# A nanobody against Mycoplasma ribosomal protein bL21

This site on the large ribosomal subunit protein bL21 from Mycoplasma poses a mixed chemical problem. Its strands and loops place aromatic and aliphatic side chains, which favor burial, among charged groups that need water or a polar partner. All structures and binding outcomes described here come from computation, not measurement.

Target sequence: MIAYFCLAGKQYMAKVGDVLENCPHIKGEVGEKVISNEVMGIDTSLACDMNTPYLVGATVELRIVKQGKAKKLRVVKFISQKRHKRWKGHRTMYTNLEVLGIHWSK

Starting nanobody: QVQLQESGGGLVQAGGSLRLSCAASGTIDNINIMGWYRQAPGKERELVASILSDGRAGYADSVKGRFTISRDNAKNTVYLQMNSLKPEDTAVYYCAVLRLAPGSRHELEDYWGQGTQVTVSS

The predicted pose of the binder on its target:
């Protein structure tokens, strides 16, 4: 069973047990559950309306398995490193998520 | 980028048949699902049929038993065989593809064709 869903502004395909790496940061502790109700499809059942892009009553349940910061990047000169007095690079926070379940109450 | 080329639309009498084709080209690796949608004048776009890379298919209730979706994974082409056509099947038919974004195992991109007109006369 494969779900097609949105989470934090991105679209994914996954099945139970998959780990989504480097997702946009989601507030919470490791082990905390996250629910997406923005499910575009499950297997062959796809949403088809631009005004209602999601399957009604469908959810994807996930769990936070890691919270991290992206590796420091070497940024070309135009970034304002002076505001960060230690001249560190820009680091984006990310979350890794494990898919726990795919549910659809039609 | 994925480009979709639809063909096979046209005018047909009620009870007749048409076969739509949609060939995907460009960066076509990892196409996970292909499908057909339709939009009649004054109506919302609706899913007609979809097919996974493993051949599992799904159909709207209004077309079950009359339409058959199939795909050729080697050619990245999806087909819609439409039998026993009714005037209610008159619509613009769109091909759509979902694929993994380059370098991703889970992040998706969707692509749409320009549409092909199917007109069923009574």
């Amino acid at each position: 069973m494969i779900a097609y869903f949105c989470l934090a502004g991105k679209q994914y395909m996954a099945k139970v047990g998959d780990v989504l790496e480097n997702c946009p940061h989601i507030k919470g502790e490791v082990g905390e559950k996250v629910i997406s109700n923005e499910v575009m499809g499950i297997d062959t059942s796809l949403a088809c309306d631009m005004n209602t892009p999601y399957l009604v009553g469908a959810t994807v349940e996930l769990r936070i398995v890691k919270q991290g910061k992206a590796k420091k990047l070497r940024v070309v000169k135009f970034i304002s490193q002076k505001r960060h007095k230690r001249w560190k690079g820009h680091r984006t926070m990310y979350t890794n998520l494990e898919v726990l379940g795919i549910h659809w109450s039609k | 980028q994925v480009q979709l080329q639809e063909s096979g639309g046209g005018l047909v009498q009620a009870g007749g048949s048409l076969r739509l084709s949609c060939a995907a080209s460009g960066t076509i690796d990892n196409i996970n699902i292909m499908g057909w949608y339709r939009q009649a004048p004054g109506k919302e776009r609706e899913l007609v049929a979809s097919i996974l890379s493993d051949g599992r298919a799904g159909y709207a209730d209004s077309v079950k038993g009359r339409f058959t979706i199939s795909r050729d994974n080697a050619k990245n082409t999806v087909y819609l065989q439409m039998n026993s056509l009714k005037p209610e099947d008159t619509a613009v038919y769109y091909c759509a593809v979902l694929r993994l974004a380059p370098g991703s195992r889970h992040e998706l991109e969707d692509y749409w064709g320009q549409g092909t007109q199917v007109t069923v006369s009574s």

Numbering runs sequentially along each chain, not by an antibody scheme. Mutations are always in the nanobody, and each mutant is built on and compared with the current lead, initially the starting design.

## CDR3 and the target strands

L100->I/H106->E ranks far worse. In the lead, binder L100 rests against target M13, while H106 hydrogen-bonds to the M13 backbone and contacts target D18 and L20. The mutant has no reliable pose. A glutamate near D18 could be repelled, though the two mutations cannot be separated.

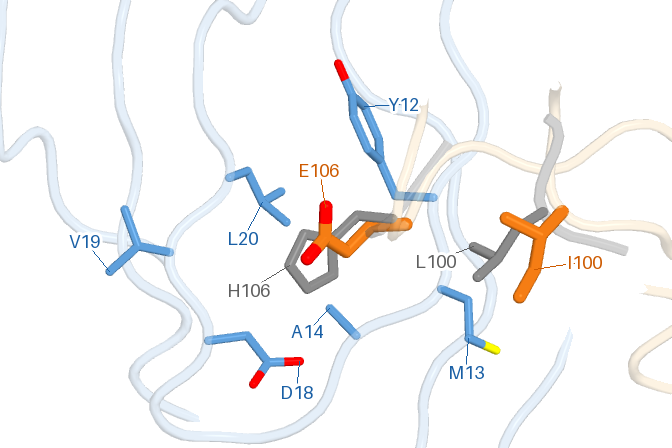
H106->E/L100->I near target M13, D18 and L20, with old side chains gray, new ones orange and target residues blue. Dashes in these pictures mark polar contacts in a single prediction; some don't hold up in repeat predictions, and the text doesn't count them.

## CDR1 and CDR2 between strand and loop

I33->V/L52->Y/A57->Q ranks about level with the lead and is not adopted. The smaller V33 keeps target Y4 but loses L46. Y52 trades target T44 for Y4 and a hydrogen bond to the D43 backbone, while position 57 still only grazes T44. The pose shifts and binder D110 gains a hydrogen bond to target Q11, so gains may offset losses.

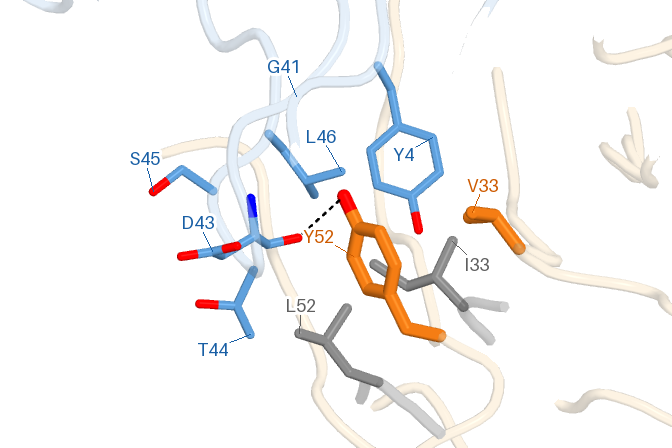
L52->Y/I33->V with target Y4, D43, T44 and L46.

N32->Y/I33->L is predicted to diminish binding. Binder position 32 contacts target M13 with either side chain, but L33 retains only target L46, giving up Y4. Losing that aromatic partner may contribute, although the bulkier Y32 could also be responsible.

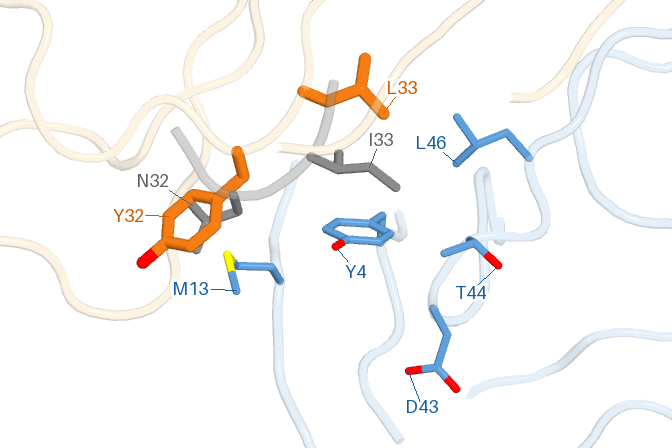
I33->L/N32->Y with target Y4, M13 and L46.

I33->M/R56->H/A57->E leaves the rank essentially unchanged, so the lead stays. M33 leaves target Y4 and L46 for M50, H56 forfeits arginine's salt bridge to target D43, and E57 has no lasting contact. In the shifted pose, binder L47 reaches target M50 and binder D110 bonds to target Q11, perhaps compensating.

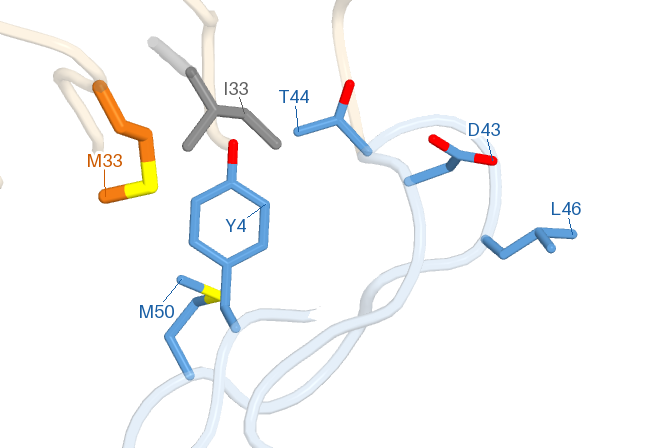
I33->M with target Y4, L46 and M50.

L52->F alone is predicted to be harmless, with no gain to carry forward. The ring contacts target Y4 and L46 in place of T44, and binder D110 again bonds to target Q11. This design apparently accommodates the larger side chain by shifting its pose.

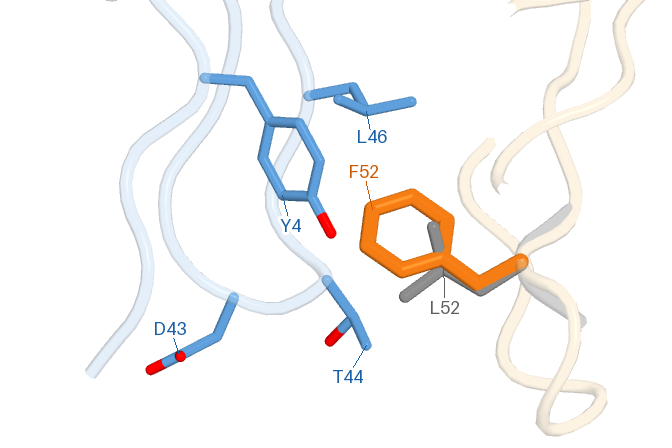
L52->F near target Y4, T44 and L46, with the old binder overlaid on the new pose.

## Around target K10, Q11 and Y4

L52->I/L98->I/E107->Y is far inferior by the score and cannot be placed with confidence. The two binder leucines previously contacted target T44 and Y4, respectively, and E107 formed a salt bridge with target K10. Tyrosine cannot supply that charge, a plausible cost alongside the altered branching of both leucines.

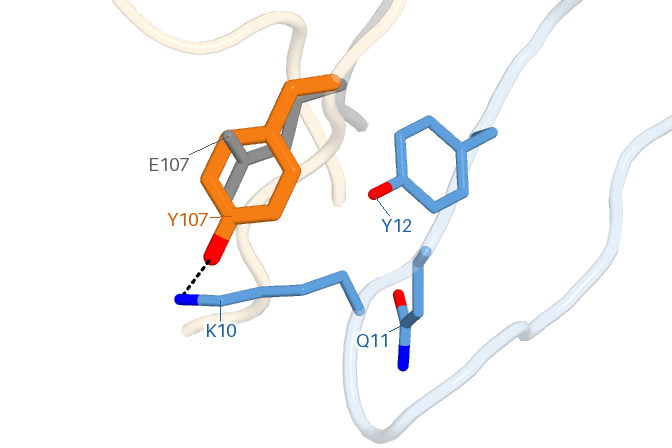
E107->Y beside target K10, Q11 and Y12.

L52->K/L108->E also ranks much worse, with no dependable pose. Binder L108 normally lies against target Y4, Q11, Y12 and M13, pairing its backbone with Q11. Burying a carboxylate there is probably costly, although the new lysine, replacing the leucine beside target T44, may share the blame.

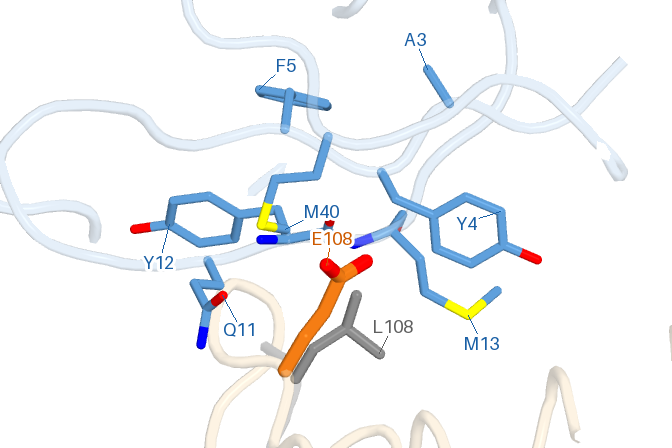
L108->E among target Y4, Q11, Y12 and M13, with the mutant overlaid on the lead's pose.

With L98->V alone, the nanobody is predicted to bind more weakly. Leucine touches target Y4, whereas valine has no persistent partner. It is still hydrophobic but probably too short to reach the target.

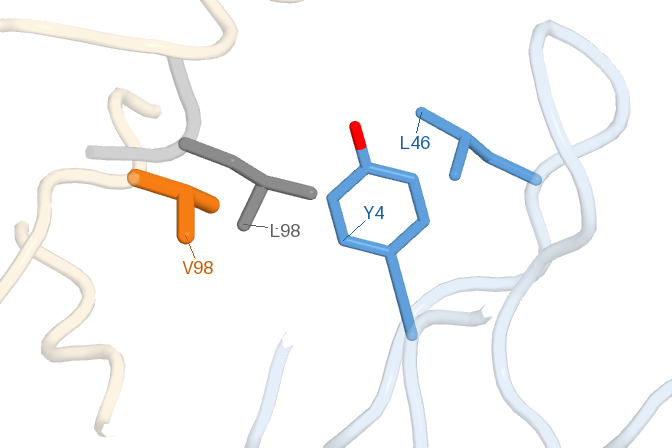
L98->V near target Y4 and L46.

I33->A/L52->Y/L98->M is predicted to be harmful. A33 loses target Y4 and L46, and M98 loses Y4. Y52 moves from target T44 to those two residues, but one ring apparently cannot replace both aliphatic contacts.

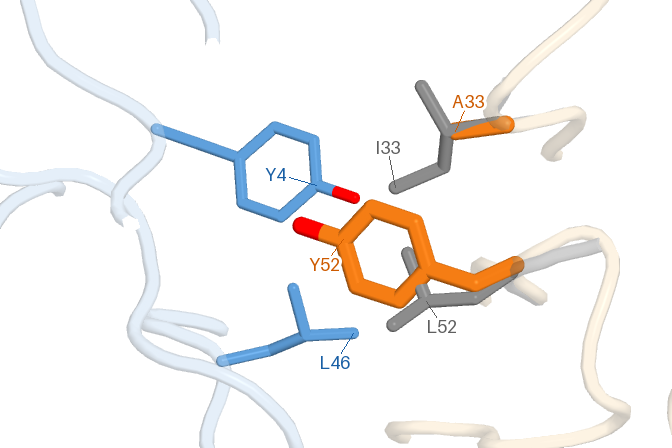
L52->Y/I33->A near target Y4 and L46, with the old binder overlaid on the new pose.

E109->Y is predicted to boost binding and becomes the current lead. The glutamate has no stable contact, and tyrosine only brushes target Q11. However, binder D110 and the L108 backbone both gain hydrogen bonds to Q11, suggesting an indirect benefit from better seating of CDR3.

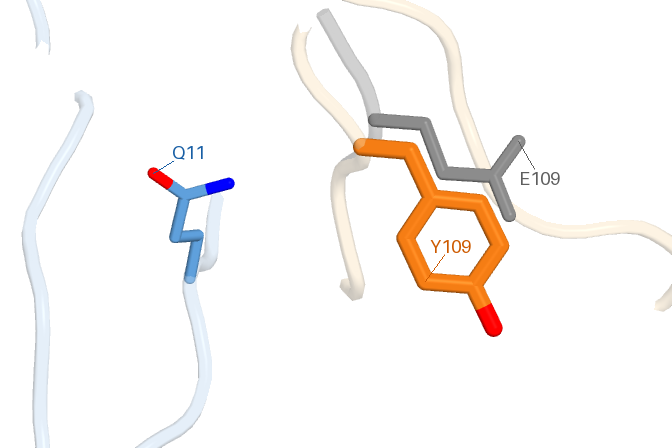
E109->Y beside target Q11.

## The target loop and its flanks

L52->F/R56->F/R105->L ranks far below the new lead. F52 adds target Y4 and L46 to leucine's D43 and T44 contacts, F56 exchanges the D43 salt bridge for contact with T44, and position 105 still just skims target M13. The pose shifts, separating binder N32 from target M13 and binder Y37 from target C48 and the A47 backbone. The added hydrophobic surface seems not to repay these losses.

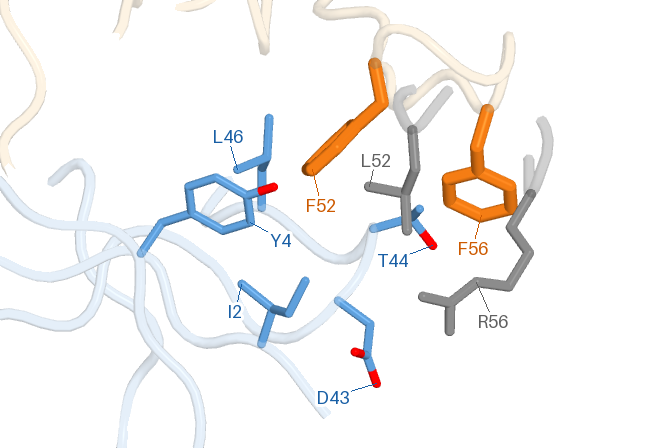
L52->F/R56->F with target Y4, D43, T44 and L46.

N32->V/G35->Y/L98->Y is superior by the score and takes over as lead. V32 keeps target M13, Y35 reaches target L46 and C48 where glycine scarcely met L46, and Y98 moves from target Y4 and M50 to M40. Binder R45 gains target C48 and M50, while binder E44 comes near the like-charged target D49. Binder I33 loses target Y4, and binder Y37 loses target M50 and its bond to the A47 backbone. Filling the space beside glycine may help, but no mutation is isolated.

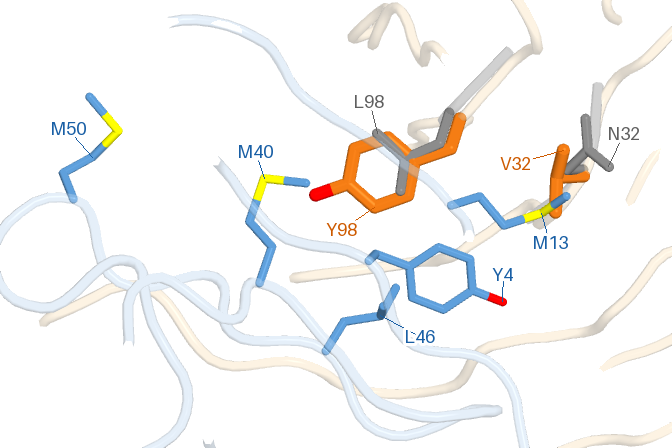
L98->Y/N32->V with target Y4, M13, M40 and M50.

L52->F on this lead is predicted to diminish binding sharply. The ring adds target Y4 and D43 to the T44 contact, and binder I33, R56 and E107 gain target Y4, T44 and Y12, respectively. Yet binder S50 loses its hydrogen bond to the T44 backbone, and binder L108 loses Y4. The same mutation was neutral earlier, so the remodelled interface may have less room for it.

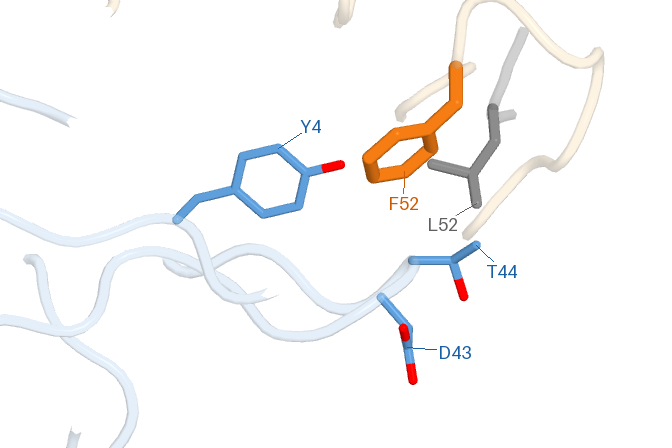
L52->F with target Y4, D43 and T44.

## Around target M13, Y4 and T44

S50->T/L100->W/H106->V ranks far worse, and its pose is unresolved. In the lead, binder S50 bonds to the target T44 backbone, while binder L100 and H106 engage target M13. Valine cannot make histidine's side-chain hydrogen bond, and the larger threonine and tryptophan may crowd their partners, but the cause remains uncertain.

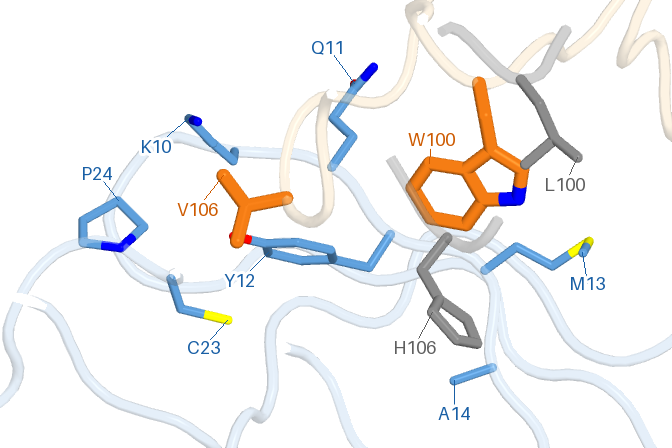
H106->V/L100->W near target Y12, M13 and A14, with the mutant overlaid on the lead's pose.

I33->V/L108->I is predicted to bind more tightly and becomes the lead. Binder position 33 switches from target L46 to Y4, while I108 preserves all of leucine's contacts, including its backbone bonds to target Q11. Binder Y98 also gains Y4, and binder L52 gains target D43. A better fit around Y4 is plausible, though neither mutation can be credited alone.

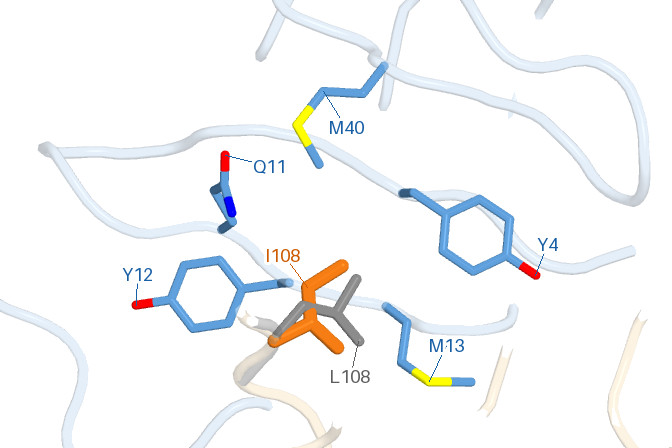
L108->I among target Y4, Q11, Y12 and M13.

L52->F/L100->M is markedly inferior by the score. F52 adds target Y4 to the D43 and T44 contacts, and M100 keeps target M13, but binder I108 loses one backbone hydrogen bond to target Q11. The ring may again disturb its neighbors, although methionine could contribute.

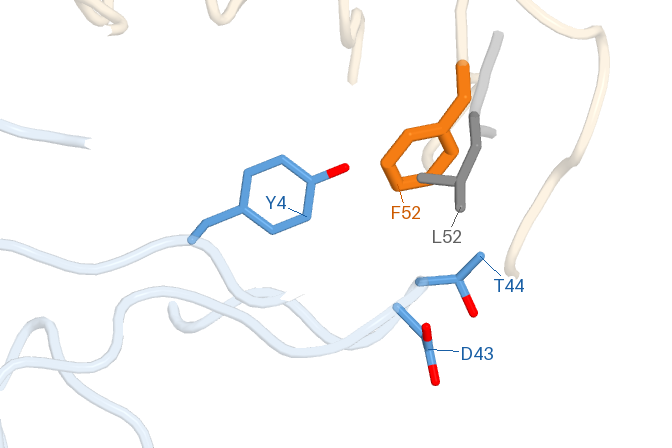
L52->F near target Y4, D43 and T44.

## What the target wants

The best design carries N32->V/I33->V/G35->Y/L98->Y/L108->I/E109->Y. It ranks far better than the start and has a confidently predicted interface.

Its sequence: QVQLQESGGGLVQAGGSLRLSCAASGTIDNIVVMYWYRQAPGKERELVASILSDGRAGYADSVKGRFTISRDNAKNTVYLQMNSLKPEDTAVYYCAVYRLAPGSRHEIYDYWGQGTQVTVSS

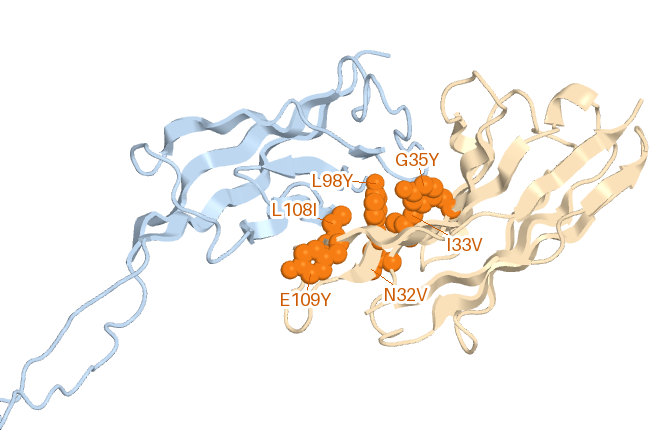
The whole final complex, with the target pale blue, the binder pale orange and side chains that differ from the start as orange spheres.

The predictions favor hydrophobic cover for target Y4 and M13, supplied by binder V32, V33, Y98, L100 and I108. Position 108 suits a branched aliphatic residue, with its backbone bonded to target Q11, and tyrosine is preferred to glutamate at 109. Binder Y35, Y37, R45 and L47 cover the target loop at L46, C48 and M50.

The favored designs also retain polar partners: binder H106 for the target M13 backbone, E107 for target K10, S50 for the target T44 backbone and R56 for target D43. These are tested only in combinations, and one mutant loses the R56 salt bridge without a net penalty.

The predictions argue against valine at binder position 98 and against phenylalanine at 52 once the surroundings are remodelled, and more tentatively against acidic residues at 106 or 108. An extra contact appears to be worth little if it displaces an existing hydrogen bond.